The starting design is an antibody Fv directed at a 4Fe-4S ferredoxin-type domain-containing protein from Chloroflexota.

Target: MPDHPTPIKIPQVDEERCQVCRKCVARKVCRVKAIVAIDPGEPPFVDASLCYGCLVCVPACPYEAIVV

Starting design: VH: DVKLVESGGGLVKLGGSLKLSCAASGFTFSDYWMSWVRQTPEKRLELVAVISQGGLDKYYPDTVKGRFTISRDNAQNTLYLQMSSLKSEDTALYYCARLVIDYGMAMDYWGQGTTLTVSS VL: DVVMTQTPLSLPVSLGDQASISCRSSQSYDDDYLGDYLHWYLQKPGQSPKLLIYKASNRASGVPDRFSGSGSGTDFTLKISRVEAEDLGVYFCSQGLFLLPTFGGGTKLEIK

A model of the two together, with the target as the first chain:
Amino acid sequence: MPDHPTPIKIPQVDEERCQVCRKCVARKVCRVKAIVAIDPGEPPFVDASLCYGCLVCVPACPYEAIVV
Amino acid sequence: DVKLVESGGGLVKLGGSLKLSCAASGFTFSDYWMSWVRQTPEKRLELVAVISQGGLDKYYPDTVKGRFTISRDNAQNTLYLQMSSLKSEDTALYYCARLVIDYGMAMDYWGQGTTLTVSS
Amino acid sequence: DVVMTQTPLSLPVSLGDQASISCRSSQSYDDDYLGDYLHWYLQKPGQSPKLLIYKASNRASGVPDRFSGSGSGTDFTLKISRVEAEDLGVYFCSQGLFLLPTFGGGTKLEIK
Repeated sequence: MPDHPTPIKIPQVDEERCQVCRKCVARKVCRVKAIVAIDPGEPPFVDASLCYGCLVCVPACPYEAIVV
Repeated sequence: DVKLVESGGGLVKLGGSLKLSCAASGFTFSDYWMSWVRQTPEKRLELVAVISQGGLDKYYPDTVKGRFTISRDNAQNTLYLQMSSLKSEDTALYYCARLVIDYGMAMDYWGQGTTLTVSS
Repeated sequence: DVVMTQTPLSLPVSLGDQASISCRSSQSYDDDYLGDYLHWYLQKPGQSPKLLIYKASNRASGVPDRFSGSGSGTDFTLKISRVEAEDLGVYFCSQGLFLLPTFGGGTKLEIK
């Protein structure tokens, strides 16, 4: 089968599911640091300019707060 | 001991529907992502569905998207695969497998499989 | 989808030989990134697949130390230092990125 570029899928943070964990596992697994927390006590967001869509953060969150 | 037992396979005509079940025991079922993986007659392995611990998130490859639905009942420790609009290429041995996030989405336990045959 | 290419497709050996199986990915994002999501399974005749190596080089529980995995980037290798009869079957590599694991085509290890 010829290789076909996979469309980049950018995950999003579901703010209703997010527990605003002090040590966010999804952020820790992101090697390009695309999951950004600016304000303490608020859910992080995904910086689409940094994310290349590997989606390893999705299963990493135990609260299922990272969605595609 | 971790145990996964699939059931519900059979012979189905093109365009038909079938629902598979997987009974889980020996672990806290609700702590794990689960998957369905099929093995074709050519012996190739293909993942057909994954589902999150709480069942909130479900993902499918394009080959089955819109035709297959994975679901789970955490109170009954049971995983399901509802299949519809079946095609000849869906003929396969279907396995239930437990995903381990800390192992990088490795599948550490597999059932024995249940066979789906799609006939014209 | 990430394509995983295994070679050889069939590997005849004598008992006691060393065996080496190659797995190559069509995509990589970092020298060792795929390795954290690269796994090997063994399917013995008449059985379901079983996890053999996870994260490129870690042996699953109960797997003898004659099995070793290595590699980086897009190229990974499974080695069996001294093949035993119980090692016969089909070996599959797999990657766990992008939510939907994909598998190599398999390598059948068989006695000459």

Residues are numbered sequentially along each chain. Heavy-chain CDR-H2 lies against target R17 and E64, while heavy-chain W33 and CDR-H3 meet a helical patch around target P59. The light chain covers target R31 and the stretch from Y52 to P59. All structures and outcomes here are computed, not measured.

## Step 1: light-chain F98

Light-chain F98->W changes a CDR-L3 residue that rests on target G53 and C54 and shares a backbone hydrogen bond with C54. Predicted affinity stays level with the starting design, which remains the current lead. Tryptophan keeps both C54 interactions but loses G53, so the larger ring seems to add nothing.

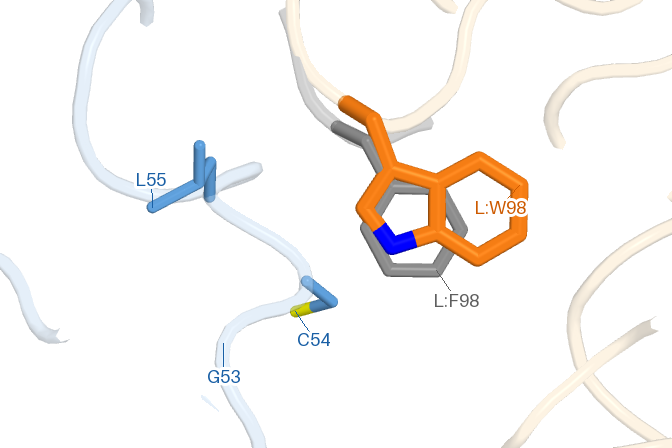
Light-chain F98->W beside target G53, C54 and L55, with the old side chain gray, the new one orange and target residues blue. Dashes in these pictures mark polar contacts in a single prediction; only those that persist from model to model count as bonds in the text.

## Step 2: light-chain Y37

Light-chain Y37->F removes the hydroxyl from a CDR-L1 ring touching target V56. The variant is predicted to bind about as well and is not kept. Phenylalanine still meets V56, suggesting that the ring does the work.

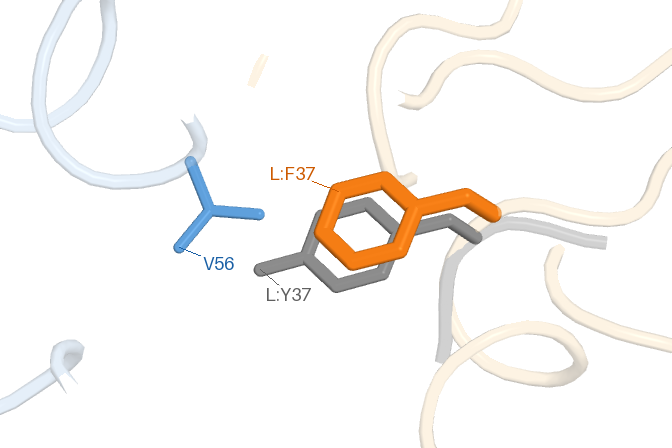
Light-chain Y37->F beside target V56.

## Step 3: heavy-chain L56

Heavy-chain L56->F alters a CDR-H2 residue that contacts target R17 and E64, with a backbone hydrogen bond to E64. The modelled hold is neither tighter nor looser, so leucine stays. Phenylalanine retains only the packing against E64, and the contacts do not show why that suffices.

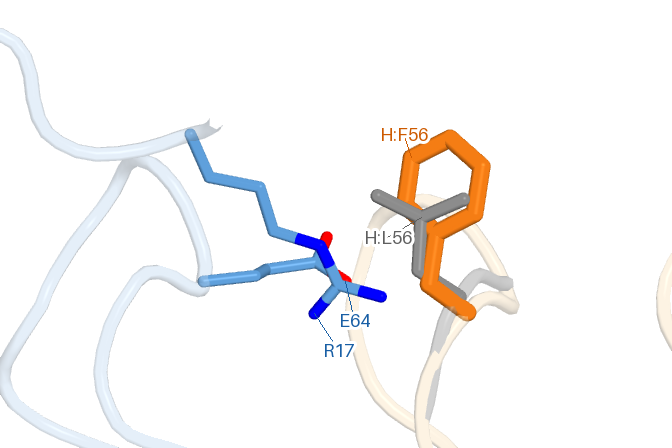
Heavy-chain L56->F beside target R17 and E64.

## Step 4: heavy-chain Q53 and light-chain Y29

This step combines heavy-chain Q53->F + light-chain Y29->F. The CDR-H2 glutamine only grazes target P62 and E64, and the CDR-L1 tyrosine leans on target Y52. The pair matches the current lead in predicted binding and is set aside.

Light-chain F29 additionally reaches target C54. Heavy-chain F53 lies against target E64 and gains a backbone hydrogen bond to it as heavy-chain L56 loses one, perhaps an even trade.

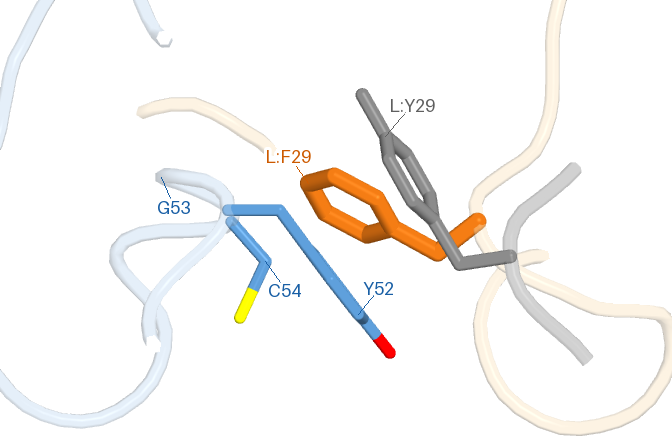
Light-chain Y29->F beside target Y52, G53 and C54.

## Step 5: heavy-chain G54

Heavy-chain G54->N adds a side chain where the CDR-H2 backbone hydrogen-bonds to target E64. This variant underperforms the current lead in predicted binding and is dropped. Its placement on the target is uncertain, so no contacts explain the decline.

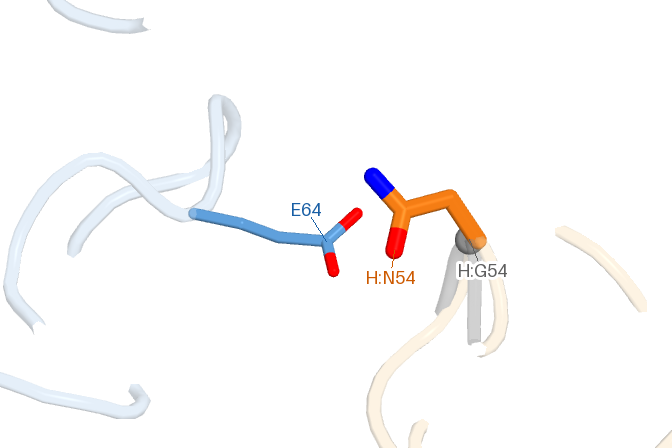
Heavy-chain G54->N near target E64, laid onto the earlier design's pose.

## Step 6: heavy-chain I101

Heavy-chain I101->F enlarges a CDR-H3 residue sitting on target P59. The variant shows better predicted binding and becomes the current lead. Phenylalanine spans both P59 and A60, and its flat ring probably buries more of this nonpolar helical surface.

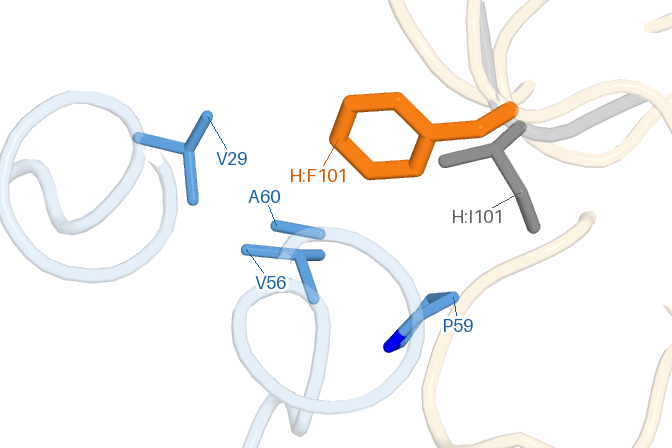
Heavy-chain I101->F beside target V29, V56, P59 and A60.

## Step 7: heavy-chain L56

Heavy-chain L56->Y replaces the leucine that touches target R17 and E64. Predicted affinity declines from the current lead, and leucine stays. Tyrosine contacts R17 but loses both the packing and the backbone bond with E64. Since phenylalanine keeps E64 contact and is tolerated, that loss may be the cost.

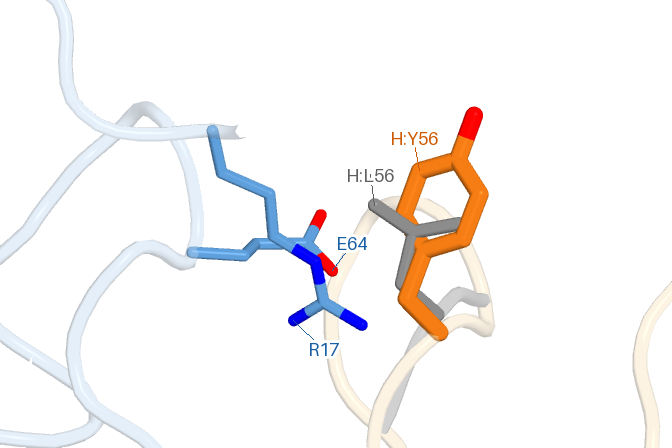
Heavy-chain L56->Y beside target R17 and E64.

## Step 8: light-chain Y33

Light-chain Y33->D swaps a CDR-L1 ring lying against target R31, C54 and V56 for a short acid. The variant is predicted to bind far worse and is discarded. No reliable pose emerges. Although R31 is positively charged, aspartate plausibly gives up too much nonpolar cover over C54 and V56.

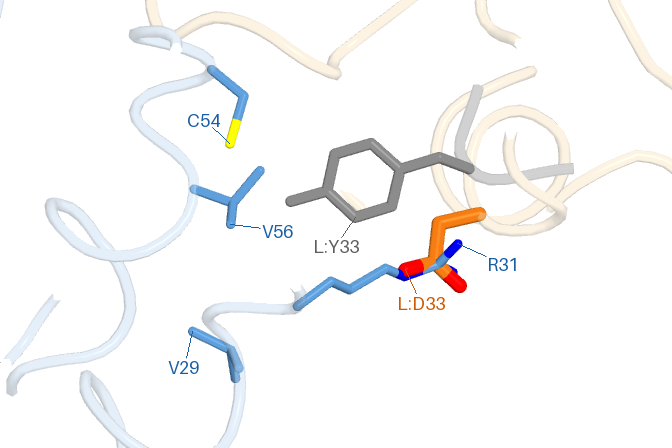
Light-chain Y33->D near target V29, R31, C54 and V56, laid onto the earlier design's pose.

## Step 9: light-chain L99

Light-chain L99->Y changes a CDR-L3 leucine nestled against target L55 and V58. The modelled hold is looser, so the mutation is dropped. Tyrosine keeps L55 but trades V58 for target K9, and neighboring light-chain F98 loses its backbone bond to target C54. The ring may be too bulky to let the loop sit close.

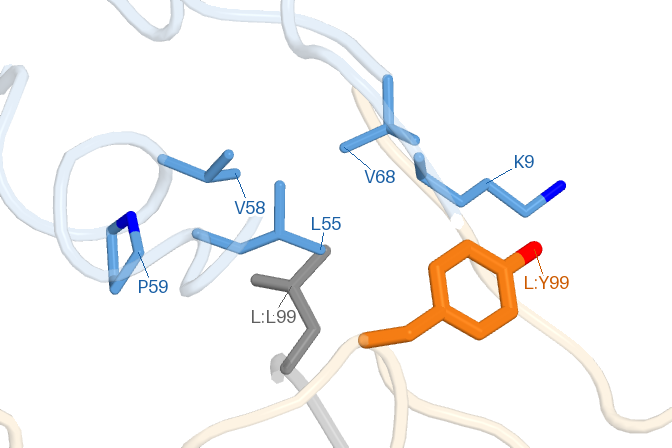
Light-chain L99->Y beside target K9, L55, V58, P59 and V68.

## Step 10: heavy-chain G54 and light-chain Y33

This step combines heavy-chain G54->T + light-chain Y33->L. The glycine backbone bonds to target E64, and the tyrosine covers target R31, C54 and V56. The pair outperforms the current lead in predicted binding, and both mutations are carried forward.

Threonine keeps the backbone bond and adds a side-chain hydrogen bond and packing with E64. Heavy-chain Q53 also gains a backbone bond to E64, while heavy-chain L56 lets go of it. Light-chain L33 offers a nonpolar surface to target R31 and Y52. Either mutation, or both, could account for the gain.

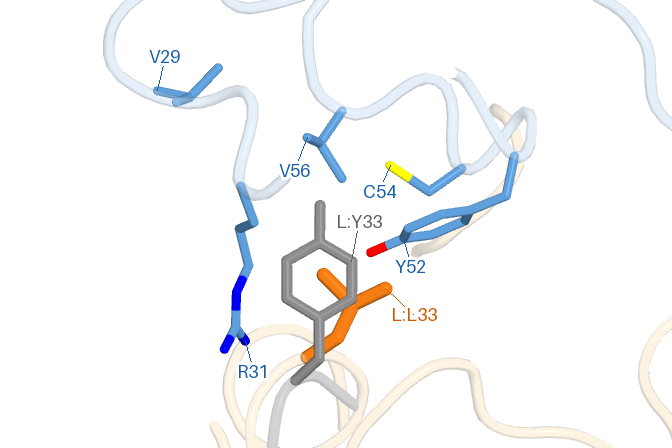
Light-chain Y33->L beside target V29, R31, Y52, C54 and V56.

## Step 11: light-chain Y37 and L99

Light-chain Y37->Q + L99->D replaces the residues covering target V56, L55 and V58. This variant falls far below the current lead in predicted binding and is discarded. Its pose is unresolved. Polar groups would likely shed water against this hydrophobic patch with little in return, though the two effects cannot be separated.

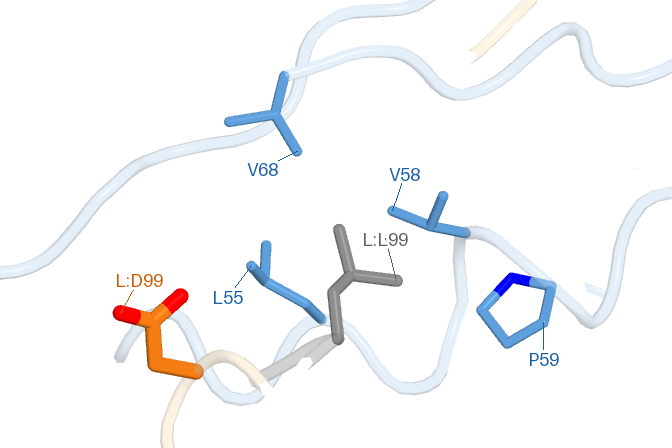
Light-chain L99->D near target L55, V58, P59 and V68, laid onto the earlier design's pose.

## Step 12: heavy-chain Y59

Heavy-chain Y59->T shortens a CDR-H2 residue that reaches target V68. The variant shows poorer predicted binding, and tyrosine stays. Threonine makes no lasting target contact, heavy-chain S52 stops packing against target E64, and heavy-chain D57 loses its salt bridge to target R17. The ring may help seat the whole loop.

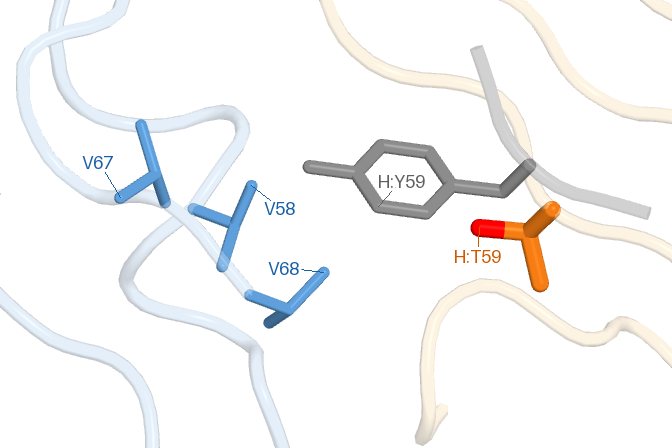
Heavy-chain Y59->T beside target V58, V67 and V68.

## Step 13: light-chain Y29 and L99

Light-chain Y29->F + L99->F alters the contacts with target Y52 and with target L55 and V58, respectively. Predicted affinity drops steeply, and neither mutation is kept. The variant cannot be placed with confidence. Light-chain L99->F is the likelier cause, since tyrosine there also fares poorly and Y29->F is part of the neutral pair in step 4.

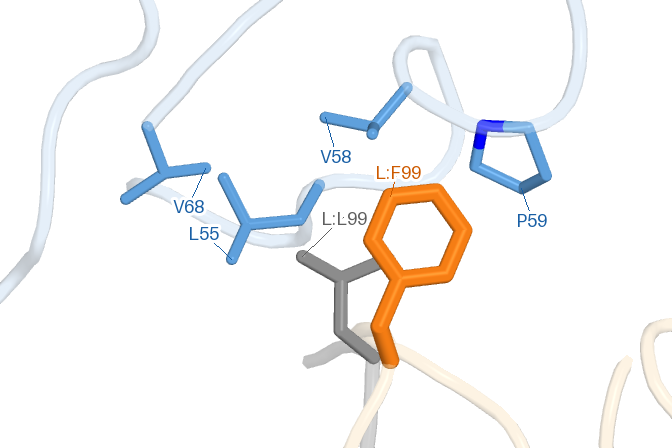
Light-chain L99->F near target L55, V58, P59 and V68, laid onto the earlier design's pose.

## Step 14: heavy-chain D57

Heavy-chain D57->L removes a CDR-H2 acid that forms a salt bridge with target R17 but also lies near negatively charged target E64. The variant is predicted to bind better and becomes the current lead. Leucine settles against target E64 and V67, and heavy-chain L56 regains its E64 contact. Less repulsion and more packing apparently outweigh the lost salt bridge.

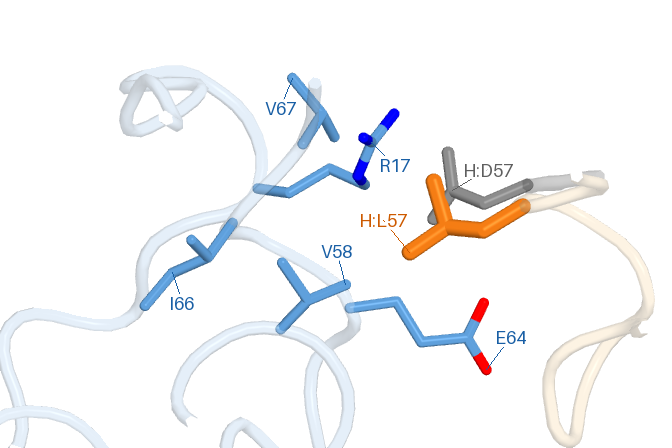
Heavy-chain D57->L beside target R17, V58, E64, I66 and V67.

## Step 15: heavy-chain M105

Heavy-chain M105->F changes another CDR-H3 residue touching target P59. The modelled hold is essentially unchanged, so methionine stays. The ring still meets only P59. Light-chain L99 gains contact with that proline while heavy-chain Q53 loses its backbone bond to target E64, and these shifts may cancel.

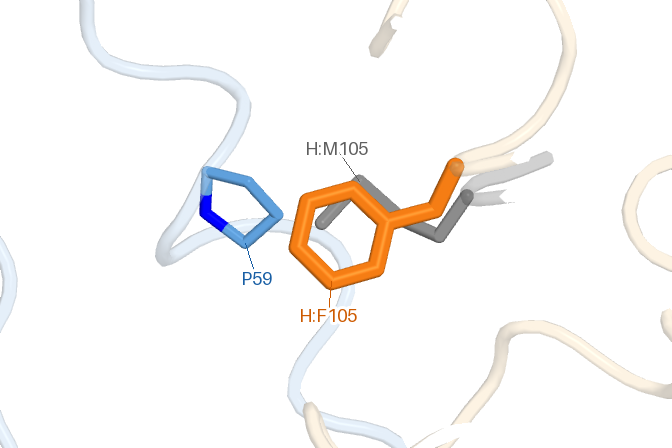
Heavy-chain M105->F beside target P59.

## Step 16: heavy-chain L57

Heavy-chain L57->P replaces the leucine lying against target E64 and V67. This variant trails the current lead by a wide margin in predicted binding and is discarded.

Proline keeps E64 but loses V67. Heavy-chain S52 and L56 both stop packing against E64, and L56 also leaves target R17. Proline's constrained backbone probably distorts CDR-H2, and a new backbone bond from light-chain D31 to target R31 does not compensate.

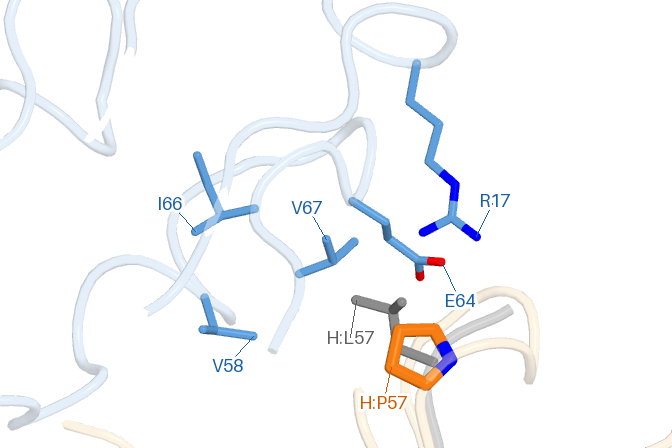
Heavy-chain L57->P beside target R17, V58, E64, I66 and V67.

## Step 17: heavy-chain L56

Heavy-chain L56->E puts an acid in place of the leucine contacting target R17 and E64. The variant underperforms the current lead in predicted binding and is dropped. Glutamate forms a salt bridge with R17 but, like tyrosine, loses E64. Pairing with the arginine seems not to repay that loss.

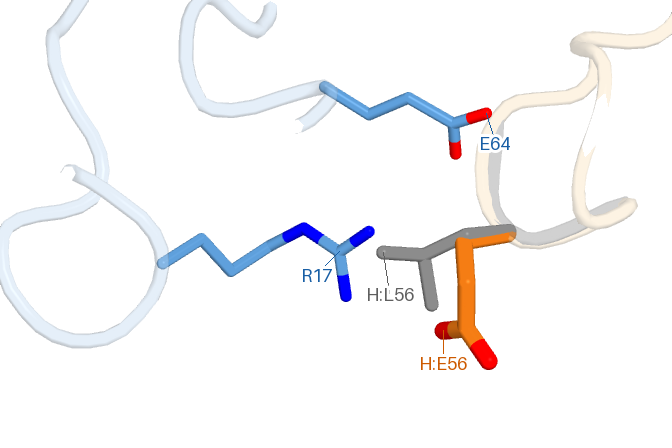
Heavy-chain L56->E beside target R17 and E64.

## Step 18: light-chain D32

Light-chain D32->N neutralizes a CDR-L1 residue with a backbone hydrogen bond to target R31. The variant shows unchanged predicted binding, and aspartate stays. The bond persists, as expected for an interaction that needs no side-chain charge.

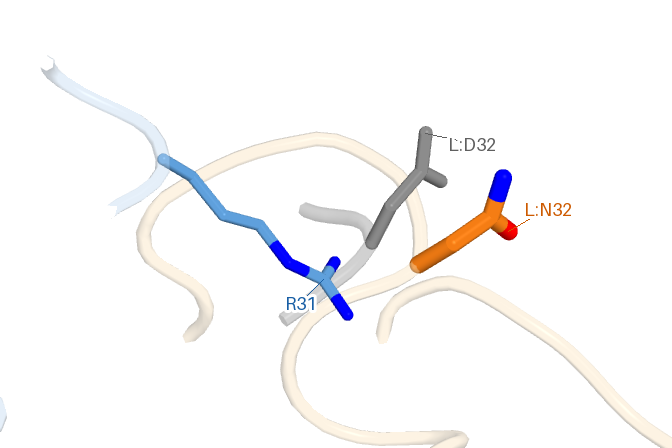
Light-chain D32->N beside target R31.

## The final design

The best design is the lead from step 14, carrying heavy-chain G54->T + D57->L + I101->F and light-chain Y33->L. It is predicted to bind far better than the start, with moderate confidence in the modelled interface.

Final design: VH: DVKLVESGGGLVKLGGSLKLSCAASGFTFSDYWMSWVRQTPEKRLELVAVISQTGLLKYYPDTVKGRFTISRDNAQNTLYLQMSSLKSEDTALYYCARLVFDYGMAMDYWGQGTTLTVSS VL: DVVMTQTPLSLPVSLGDQASISCRSSQSYDDDLLGDYLHWYLQKPGQSPKLLIYKASNRASGVPDRFSGSGSGTDFTLKISRVEAEDLGVYFCSQGLFLLPTFGGGTKLEIK

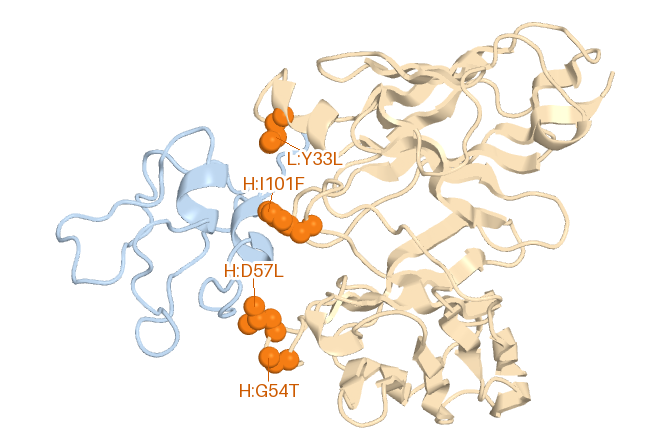
The whole final complex, with the target pale blue, the binder pale orange and side chains that differ from the start as orange spheres.

## What this target wants

The predictions favor nonpolar cover over target L55, V56, V58, P59 and A60. That means phenylalanine at heavy-chain 101, supported by heavy-chain W33 and M105, aromatic rings at light-chain 37 and 98, and leucine at light-chain 99. Near target R31, they favor a hydrophobic residue at light-chain 33, with light-chain D36 supplying a salt bridge.

Around target E64, they favor hydrogen bonds from heavy-chain S52, Q53 and T54, although the threonine is only tested as part of a pair. Leucines at heavy-chain 56 and 57 provide packing, and heavy-chain Y59 extends the contact to target V68.

The predictions argue against acids at heavy-chain 56 and 57, even when they pair with target R17. They also disfavor asparagine at heavy-chain 54, tyrosine at 56, proline at 57 and threonine at 59. On the light chain, they discourage aspartate at 33, aromatic bulk at 99, and polar replacements at 37 and 99 together.